Substitutions in a nanobody against a BrnT family toxin

A phenylalanine sits beside a tyrosine on one strand of this bacterial BrnT family toxin, offering a binder both aromatic surface and backbone hydrogen bonds. The binder here was a 118-residue nanobody. All structures and binding effects below were computed, and however plausible they look, none was measured.

Target sequence: MKFVWDEHKNQINIKKHGVSFDEAKEVFDGSPLVYFDVDSSLNEDRYIAIGFSGARLLAVAFVNRDAGTTRIISARKALKSEEKRYGRGY

Starting nanobody: QVKLEESGGGLVQAGGSLRLSCAASGSTSDIFKVGWFRQAPGKEREFVADILLKLDMRYYADSVKGRFTIYRDNYKNTVYLQMNSLKPEDTAVYYCNARSKPNNEQYWGQGTQVTVSS

Backbone model:
């Protein structure tokens, strides 16, 4: 799986959330819980992956591009409600 | 609008294999994820594996990684769980779960019993 992102947005995300997109991509090496992001899916299908980066539980917004390429849009620590959903696995 | 029908469960000796099937019917075009969960008596339902259909991303619980494989056929309405090297602790009712756009609506099958004997 190949990852792409806007580096300017990565820097904003680090300042705002303390999470780099390099860390965020680690979520996809584990077993993330994925759901459709209804509030953000206006012109393209966007998804949220909840999973561990190794150190902490993150929520990573992403879209799939062509040919197995995943674009990371944003990343943050998971909310308490997301942590509960992750523990259930659904 | 979506109906899921599991099949392929049964009794098998430890070390054996089974293949579960989850056939979806109804309004299936918005399904983006199909997965398998299992529940042993007296335990909570636990995640086994799932597949993001259009993305072809596949994920597994640690307890089954390397032994189980989730995949869909070319017909796109059936998802399989190939279960190899089965252990007694894999004994459970296995449920198919599907999730659809846009509201993340969930659908569950009726469950199929898998029993692994020593």
């Amino acid at each position: 799986m190949k990852f792409v992102w806007d580096e300017h947005k990565n820097q904003i995300n680090i300042k705002k959330h303390g999470v780099s997109f390099d860390e965020a991509k680690e979520v996809f090496d584990g077993s993330p819980l994925v759901y459709f992001d209804v509030d953000s899916s206006l012109n393209e299908d966007r998804y949220i992956a909840i999973g561990f980066s190794g150190a902490r539980l993150l929520a990573v917004a992403f879209v799939n591009r062509d040919a197995g390429t995943t674009r990371i849009i944003s990343a943050r620590k998971a909310l308490k409600s997301e942590e509960k959903r992750y523990g259930r696995g659904y | 609008q979506v109906k899921l029908e599991e099949s392929g469960g049964g009794l098998v000796q430890a070390g054996g294999s089974l293949r579960l099937s989850c056939a979806a019917s109804g309004s299936t075009s918005d399904i983006f994820k199909v997965g398998w969960f299992r529940q042993a008596p007296g335990k909570e339902r636990e995640f086994v594996a799932d597949i993001l259909l259009k993305l072809d991303m596949r994920y597994y619980a640690d307890s089954v990684k390397g032994r189980f494989t989730i995949y869909r056929d070319n017909y796109k309405n059936t998802v399989y769980l190939q279960m190899n090297s089965l252990k007694p602790e894999d004994t459970a009712v296995y449920y198919c779960n599907a999730r659809s756009k846009p509201n993340n609506e969930q659908y569950w099958g009726q469950g199929t019993q898998v029993t692994v004997s020593s």

Residues are numbered sequentially along each chain, without an antibody numbering scheme. Initially, the nanobody's CDR1 and CDR3 loops met target Phe36 and its neighbours, while CDR2 covered a largely hydrophobic patch including target Phe28, Val34, Tyr47 and Phe62. Each mutant was made from the running best and compared with it.

1. The substitutions p.Leu55Ile/p.Asn103Ala decreased predicted affinity. In CDR2, Leu55 had rested against target Tyr47, Phe62 and Asn64, whereas isoleucine reached only Asn64. CDR3 position 103 grazed target Val38 before and after. The lost aromatic packing may have mattered, but neither substitution was tested alone.

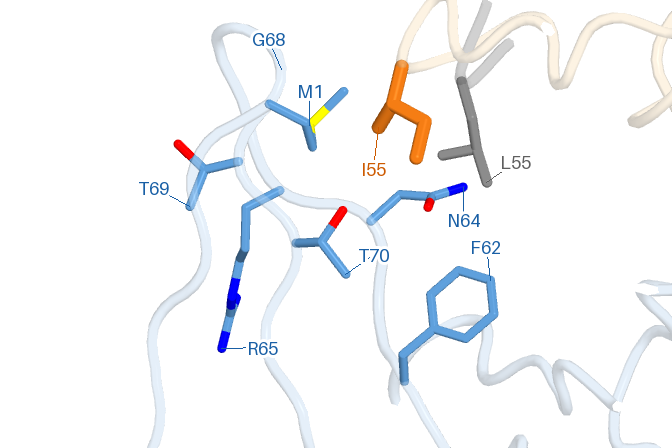
The p.Leu55Ile site near target Phe62 and Asn64, with the old side chain gray, the new one orange and target residues blue. Each close-up shows one of several predicted models, with close polar atoms joined by dashes; the text counts only contacts that most of the models share.

2. With p.Leu55Ile/p.Pro102Thr, predicted binding was stronger. This time Ile55 retained target Tyr47 as well as Asn64. In CDR3, threonine gave up the contact Pro102 had made with target Phe36. These contacts do not explain the gain. Both substitutions entered the running best.

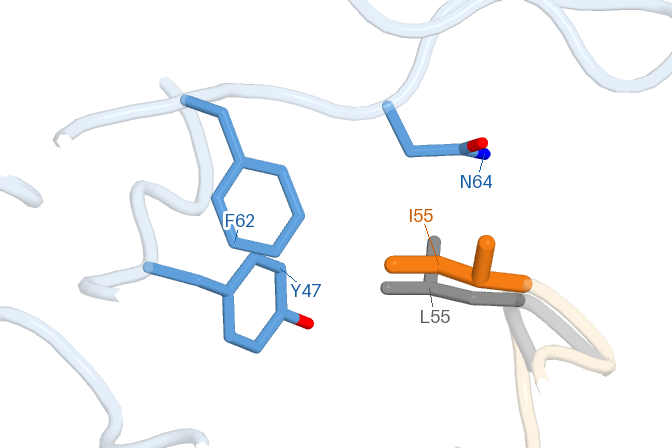
The p.Leu55Ile site with target Tyr47, Phe62 and Asn64.

3. The CDR2 pair p.Leu52Phe/p.Tyr59His underperformed in silico and was dropped. Leu52 had touched target Val34, and phenylalanine also reached Tyr47, Phe62 and Asn64. His59 kept tyrosine's packing on target Ser31 and Pro32 and hydrogen-bonded to the Gly30 backbone. Binder Arg99, however, came near target Arg85, a possible source of repulsion.

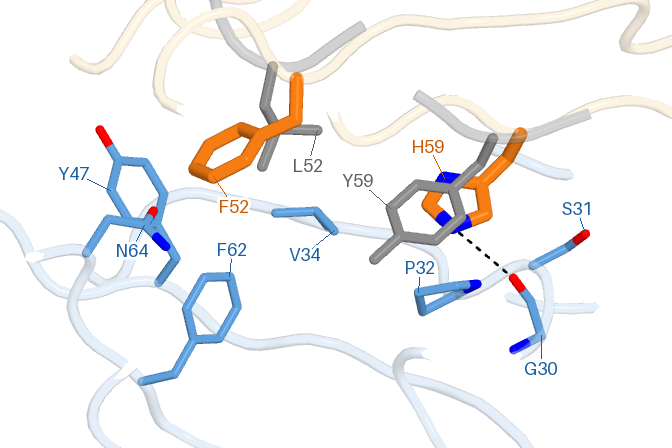
The p.Leu52Phe/p.Tyr59His sites with target Gly30, Ser31, Pro32, Val34 and Tyr47.

4. In CDR3, p.Arg99Leu/p.Asn104Tyr was predicted to be severely damaging. Leu99 still lay against target Tyr35. Tyr104 kept asparagine's hydrogen bond to the target Phe36 backbone and added one to Val38, but left Tyr35. Binder Lys101 lost its salt bridge to target Asp45, and binder Phe32 lost target Tyr47, suggesting that the new side chains unsettled their neighbours.

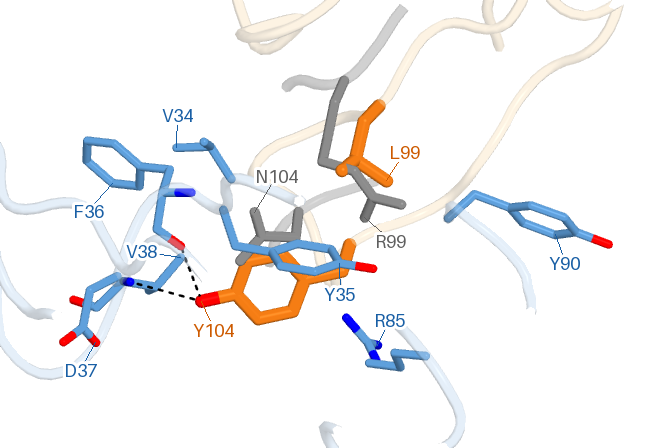
The p.Arg99Leu/p.Asn104Tyr sites with target Tyr35, Phe36 and Val38.

5. The modelled interaction got weaker with p.Lys33Ile in CDR1. Lysine had hydrogen-bonded to the target Val34 backbone, while isoleucine, with no side-chain donor, made no lasting contact. Binder Arg99 took over the bond to Val34, apparently without making up the loss.

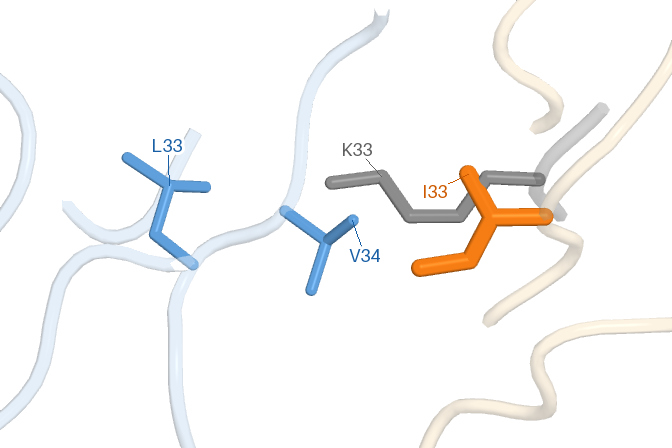
The p.Lys33Ile site with target Leu33 and Val34.

6. Predicted affinity decreased sharply with p.Leu52His. Histidine kept leucine's contact with target Val34 and added Tyr47, so lost packing was not the explanation. A polar ring may be costly to bury on this hydrophobic patch without a hydrogen-bonding partner.

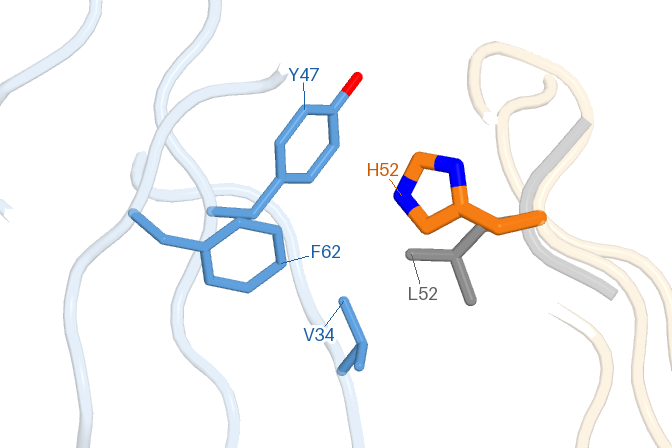
The p.Leu52His site with target Val34, Tyr47 and Phe62.

7. The substitution p.Asn103Glu was predicted to be tolerated, leaving binding about the same. Both side chains only brushed target Val38, so the new charge probably had little to act on. The running best stayed unchanged.

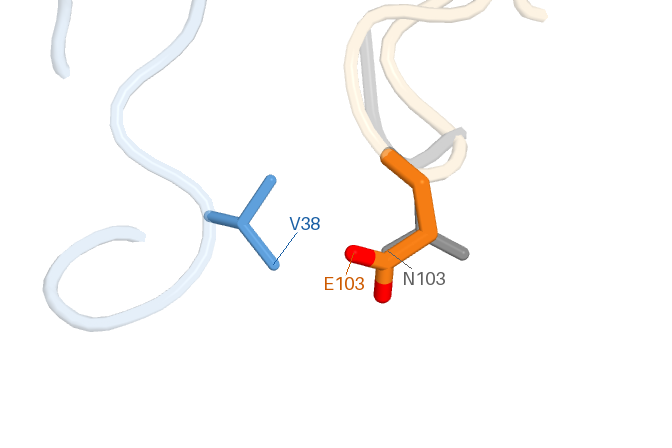
The p.Asn103Glu site beside target Val38.

8. Predicted binding was weaker for p.Leu52Ile/p.Ile55Pro. Ile52 touched target Val34 as leucine had, but Pro55 lost target Tyr47 and kept only Asn64. Proline has a short reach and constrains the backbone, which may have suited this loop poorly. Binder Arg99 again approached target Arg85.

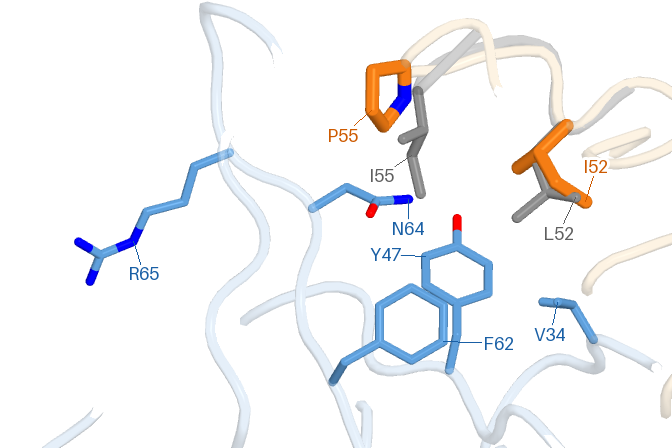
The p.Leu52Ile/p.Ile55Pro sites with target Val34, Tyr47 and Asn64.

9. The combination p.Leu52Ile/p.Gln106Asn outperformed the running best in silico and replaced it. Ile52 now reached target Tyr47 as well as Val34, and binder Tyr59 gained a hydrogen bond to the target Phe28 backbone. In CDR3, the shorter Asn106 largely withdrew from target Tyr90. A closer CDR2 fit is plausible, although the credit cannot be divided.

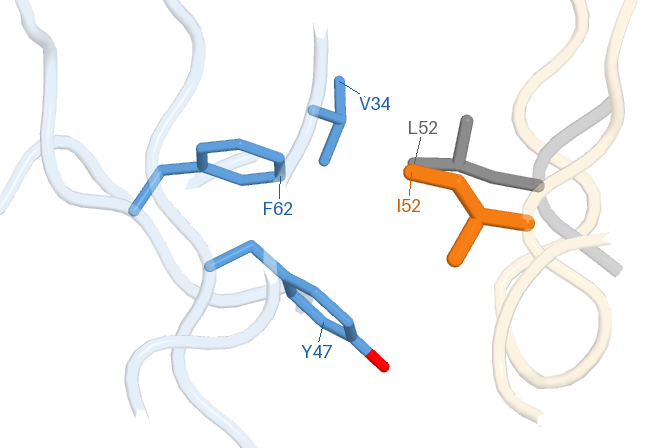
The p.Leu52Ile site with target Val34, Tyr47 and Phe62.

10. With p.Phe32Leu/p.Ile52Val, the modelled interaction got much weaker. CDR1 Leu32 still touched target Tyr35, Phe36 and Tyr47, but lacked a ring to lay against them. The smaller Val52 lost target Tyr47. Binder Tyr59 also lost its bond to target Phe28, and binder Lys101 its salt bridge. Shrinking both side chains may have loosened the interface.

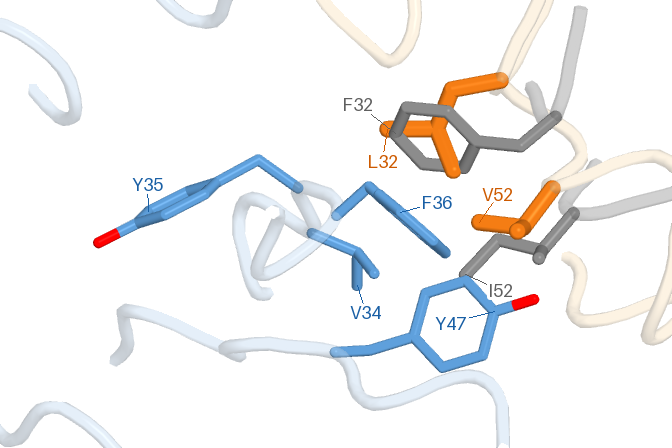
The p.Phe32Leu/p.Ile52Val sites with target Val34, Tyr35, Phe36 and Tyr47.

11. On its own, p.Tyr59Phe was predicted to be advantageous. Removing the hydroxyl cost the hydrogen bond to target Phe28 and the contacts with Gly30 and Ser31, but the ring stayed on Phe28 and Pro32. Binder Met57 gained packing on target Phe28, and binder Phe47 on target Ser31. A nonpolar ring apparently settled better here, and this mutant became the running best.

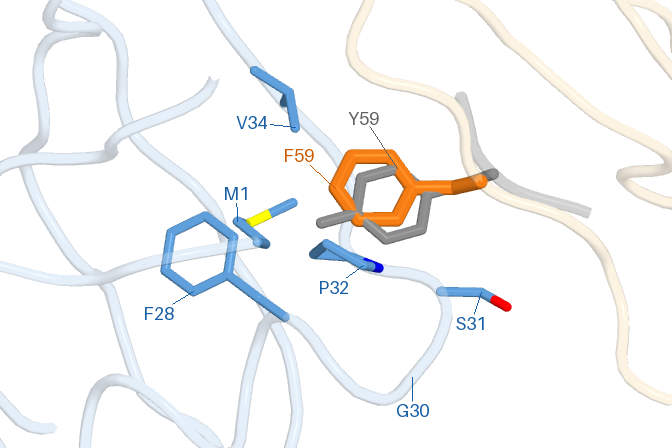
The p.Tyr59Phe site with target Phe28, Gly30, Ser31 and Pro32.

12. Predicted affinity decreased with p.Phe32Tyr. The ring kept its aromatic partners and gained a hydrogen bond to the target Phe36 backbone, yet binder Arg99 and Asn104 both lost target Tyr35. Making room for the hydroxyl may have cost more than the bond returned.

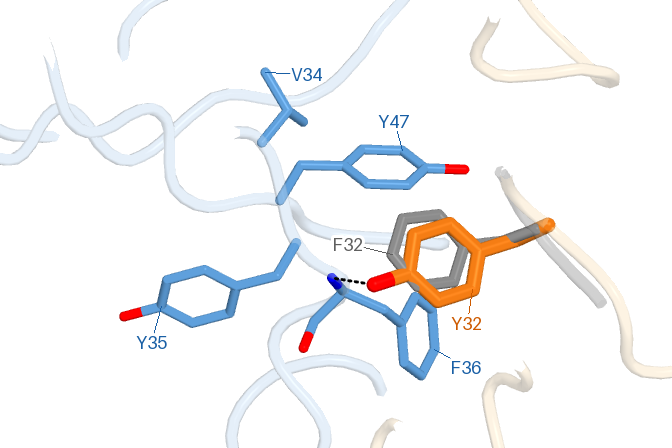
The p.Phe32Tyr site with target Tyr35, Phe36 and Tyr47.

13. The CDR2 pair p.Lys54Gln/p.Phe59Val was predicted to be damaging. Lys54 had formed a salt bridge with target Asp45, which neutral glutamine only skimmed. Val59 touched target Ser31 and Pro32 but no longer reached Phe28. Either loss could account for the result.

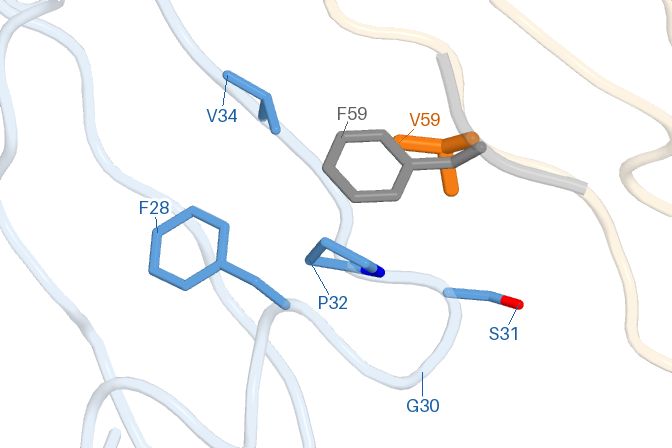
The p.Phe59Val site with target Phe28, Ser31 and Pro32.

14. Predicted binding was far weaker with p.Phe32Pro. Proline kept target Phe36 but lost Tyr35 and Tyr47, and the salt bridge from binder Lys101 to target Asp45 disappeared. Besides removing the aromatic ring, proline may have distorted CDR1.

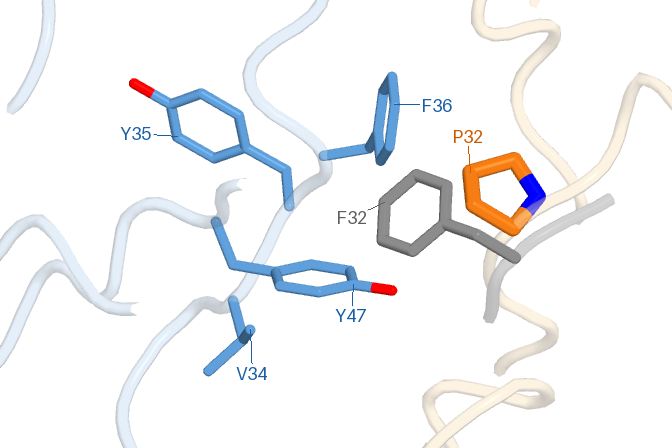
The p.Phe32Pro site with target Tyr35, Phe36 and Tyr47.

15. The mutant p.Phe32Gly/p.Arg99Asp underperformed in silico. Glycine had no persistent contact with the target, and binder Lys101 again lost its salt bridge. Asp99 traded packing on target Tyr35 for a salt bridge to Arg85. That pairing may have softened the loss of the ring, but it was never tested separately.

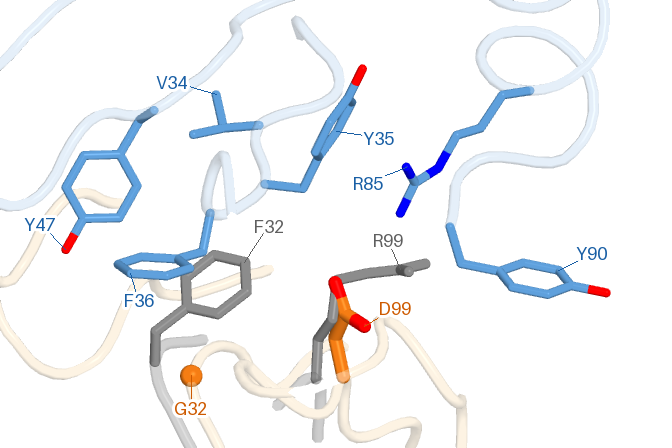
The p.Phe32Gly/p.Arg99Asp sites with target Tyr35, Phe36, Tyr47 and Arg85.

16. For p.Lys101Ala/p.Asn104Leu, the modelled interaction got weaker. Ala101 still touched target Phe36 but could not pair with Asp45. Leu104 lost both asparagine's packing on target Tyr35 and Phe36 and its hydrogen bond to the Phe36 backbone. Nonpolar side chains seemingly could not replace these CDR3 links.

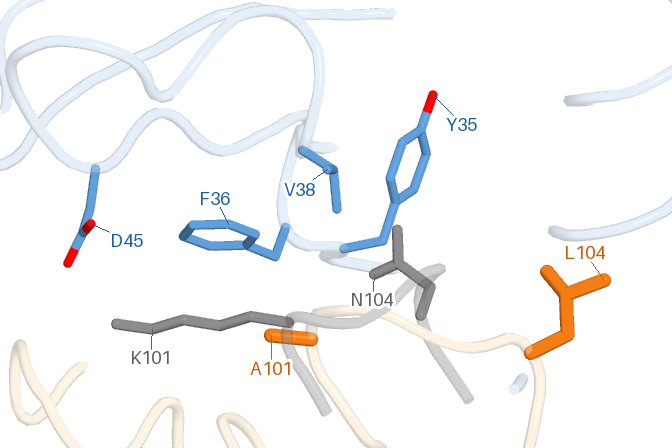
The p.Lys101Ala/p.Asn104Leu sites with target Tyr35, Phe36 and Asp45.

17. Predicted affinity decreased steeply with p.Phe32Asp/p.Phe59Tyr. Asp32 hydrogen-bonded to the target Phe36 backbone but lost all the aromatic packing. Tyr59 left target Phe28 and lay on Ser31, Pro32 and Val34, while binder Lys33 lost its bond to Val34. A charge among aromatic rings probably compounded the effect of undoing mutant 11.

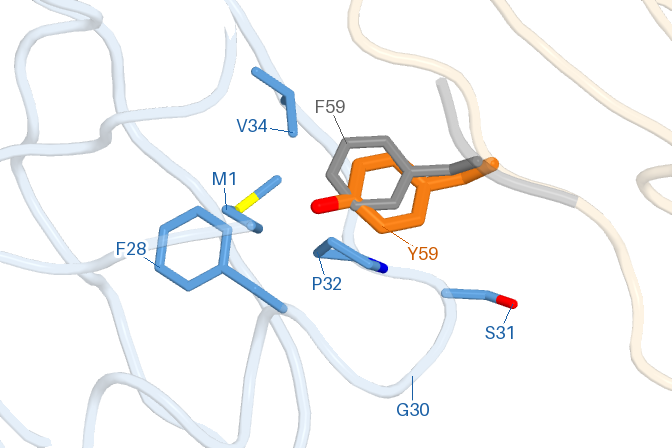
The p.Phe59Tyr site with target Phe28, Ser31, Pro32 and Val34.

18. In CDR2, p.Met57Ile left predicted binding essentially unchanged. Methionine had touched target Met1, Phe28 and Phe62, and isoleucine kept only Met1. The contacts do not explain this tolerance. The running best retained methionine.

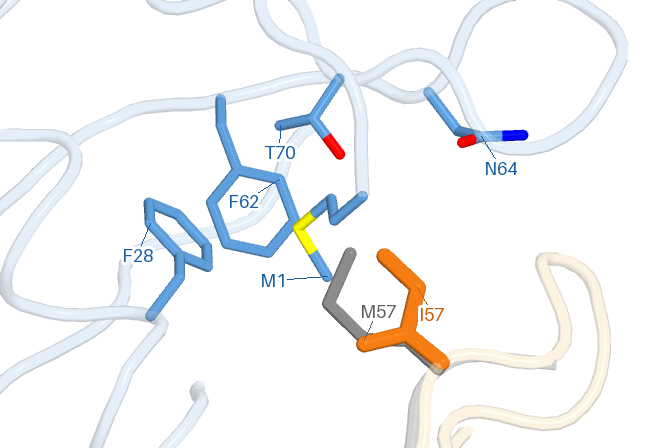
The p.Met57Ile site with target Met1, Phe28 and Phe62.

The overall best was mutant 11, carrying p.Leu52Ile/p.Leu55Ile/p.Tyr59Phe/p.Pro102Thr/p.Gln106Asn. Its predicted binding was far stronger than that of the starting nanobody, and its interface was modelled with confidence.

Final nanobody: QVKLEESGGGLVQAGGSLRLSCAASGSTSDIFKVGWFRQAPGKEREFVADIILKIDMRFYADSVKGRFTIYRDNYKNTVYLQMNSLKPEDTAVYYCNARSKTNNENYWGQGTQVTVSS

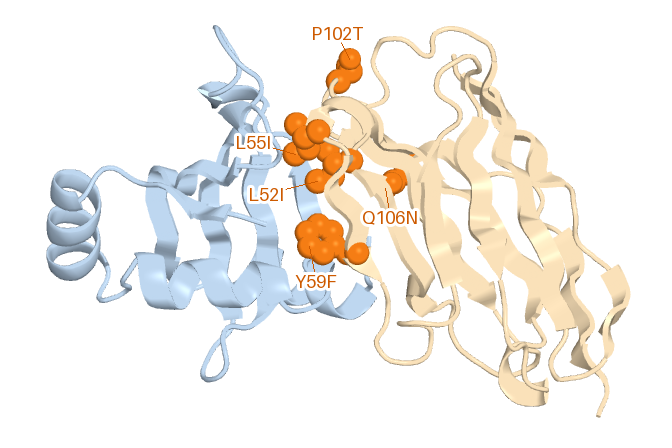
The whole final complex, with the target pale blue, the nanobody pale orange and side chains that differ from the start as orange spheres.

For this target, the predictions favor phenylalanine at binder position 32, against target Tyr35, Phe36 and Tyr47; every mutant that replaced it fared worse. In CDR2 they favor hydrophobic side chains: phenylalanine at 59 on target Phe28 and Pro32, methionine or isoleucine at 57, and isoleucines at 52 and 55 reaching target Tyr47, although both isoleucines succeeded only alongside other substitutions.

Around this core, the predictions favor keeping binder Lys33 and Asn104 bonded to the target backbone at Val34 and Phe36, and binder Lys54 and Lys101 paired with target Asp45. Of these, only Lys33 was tested alone. Binder position 103 can take glutamate, while framework Phe37 and Trp108 on target Tyr90 went untested. The predictions argue against histidine at 52, proline at 32, hydroxyls on the rings at 32 and 59, and trading aromatic packing for an extra hydrogen bond.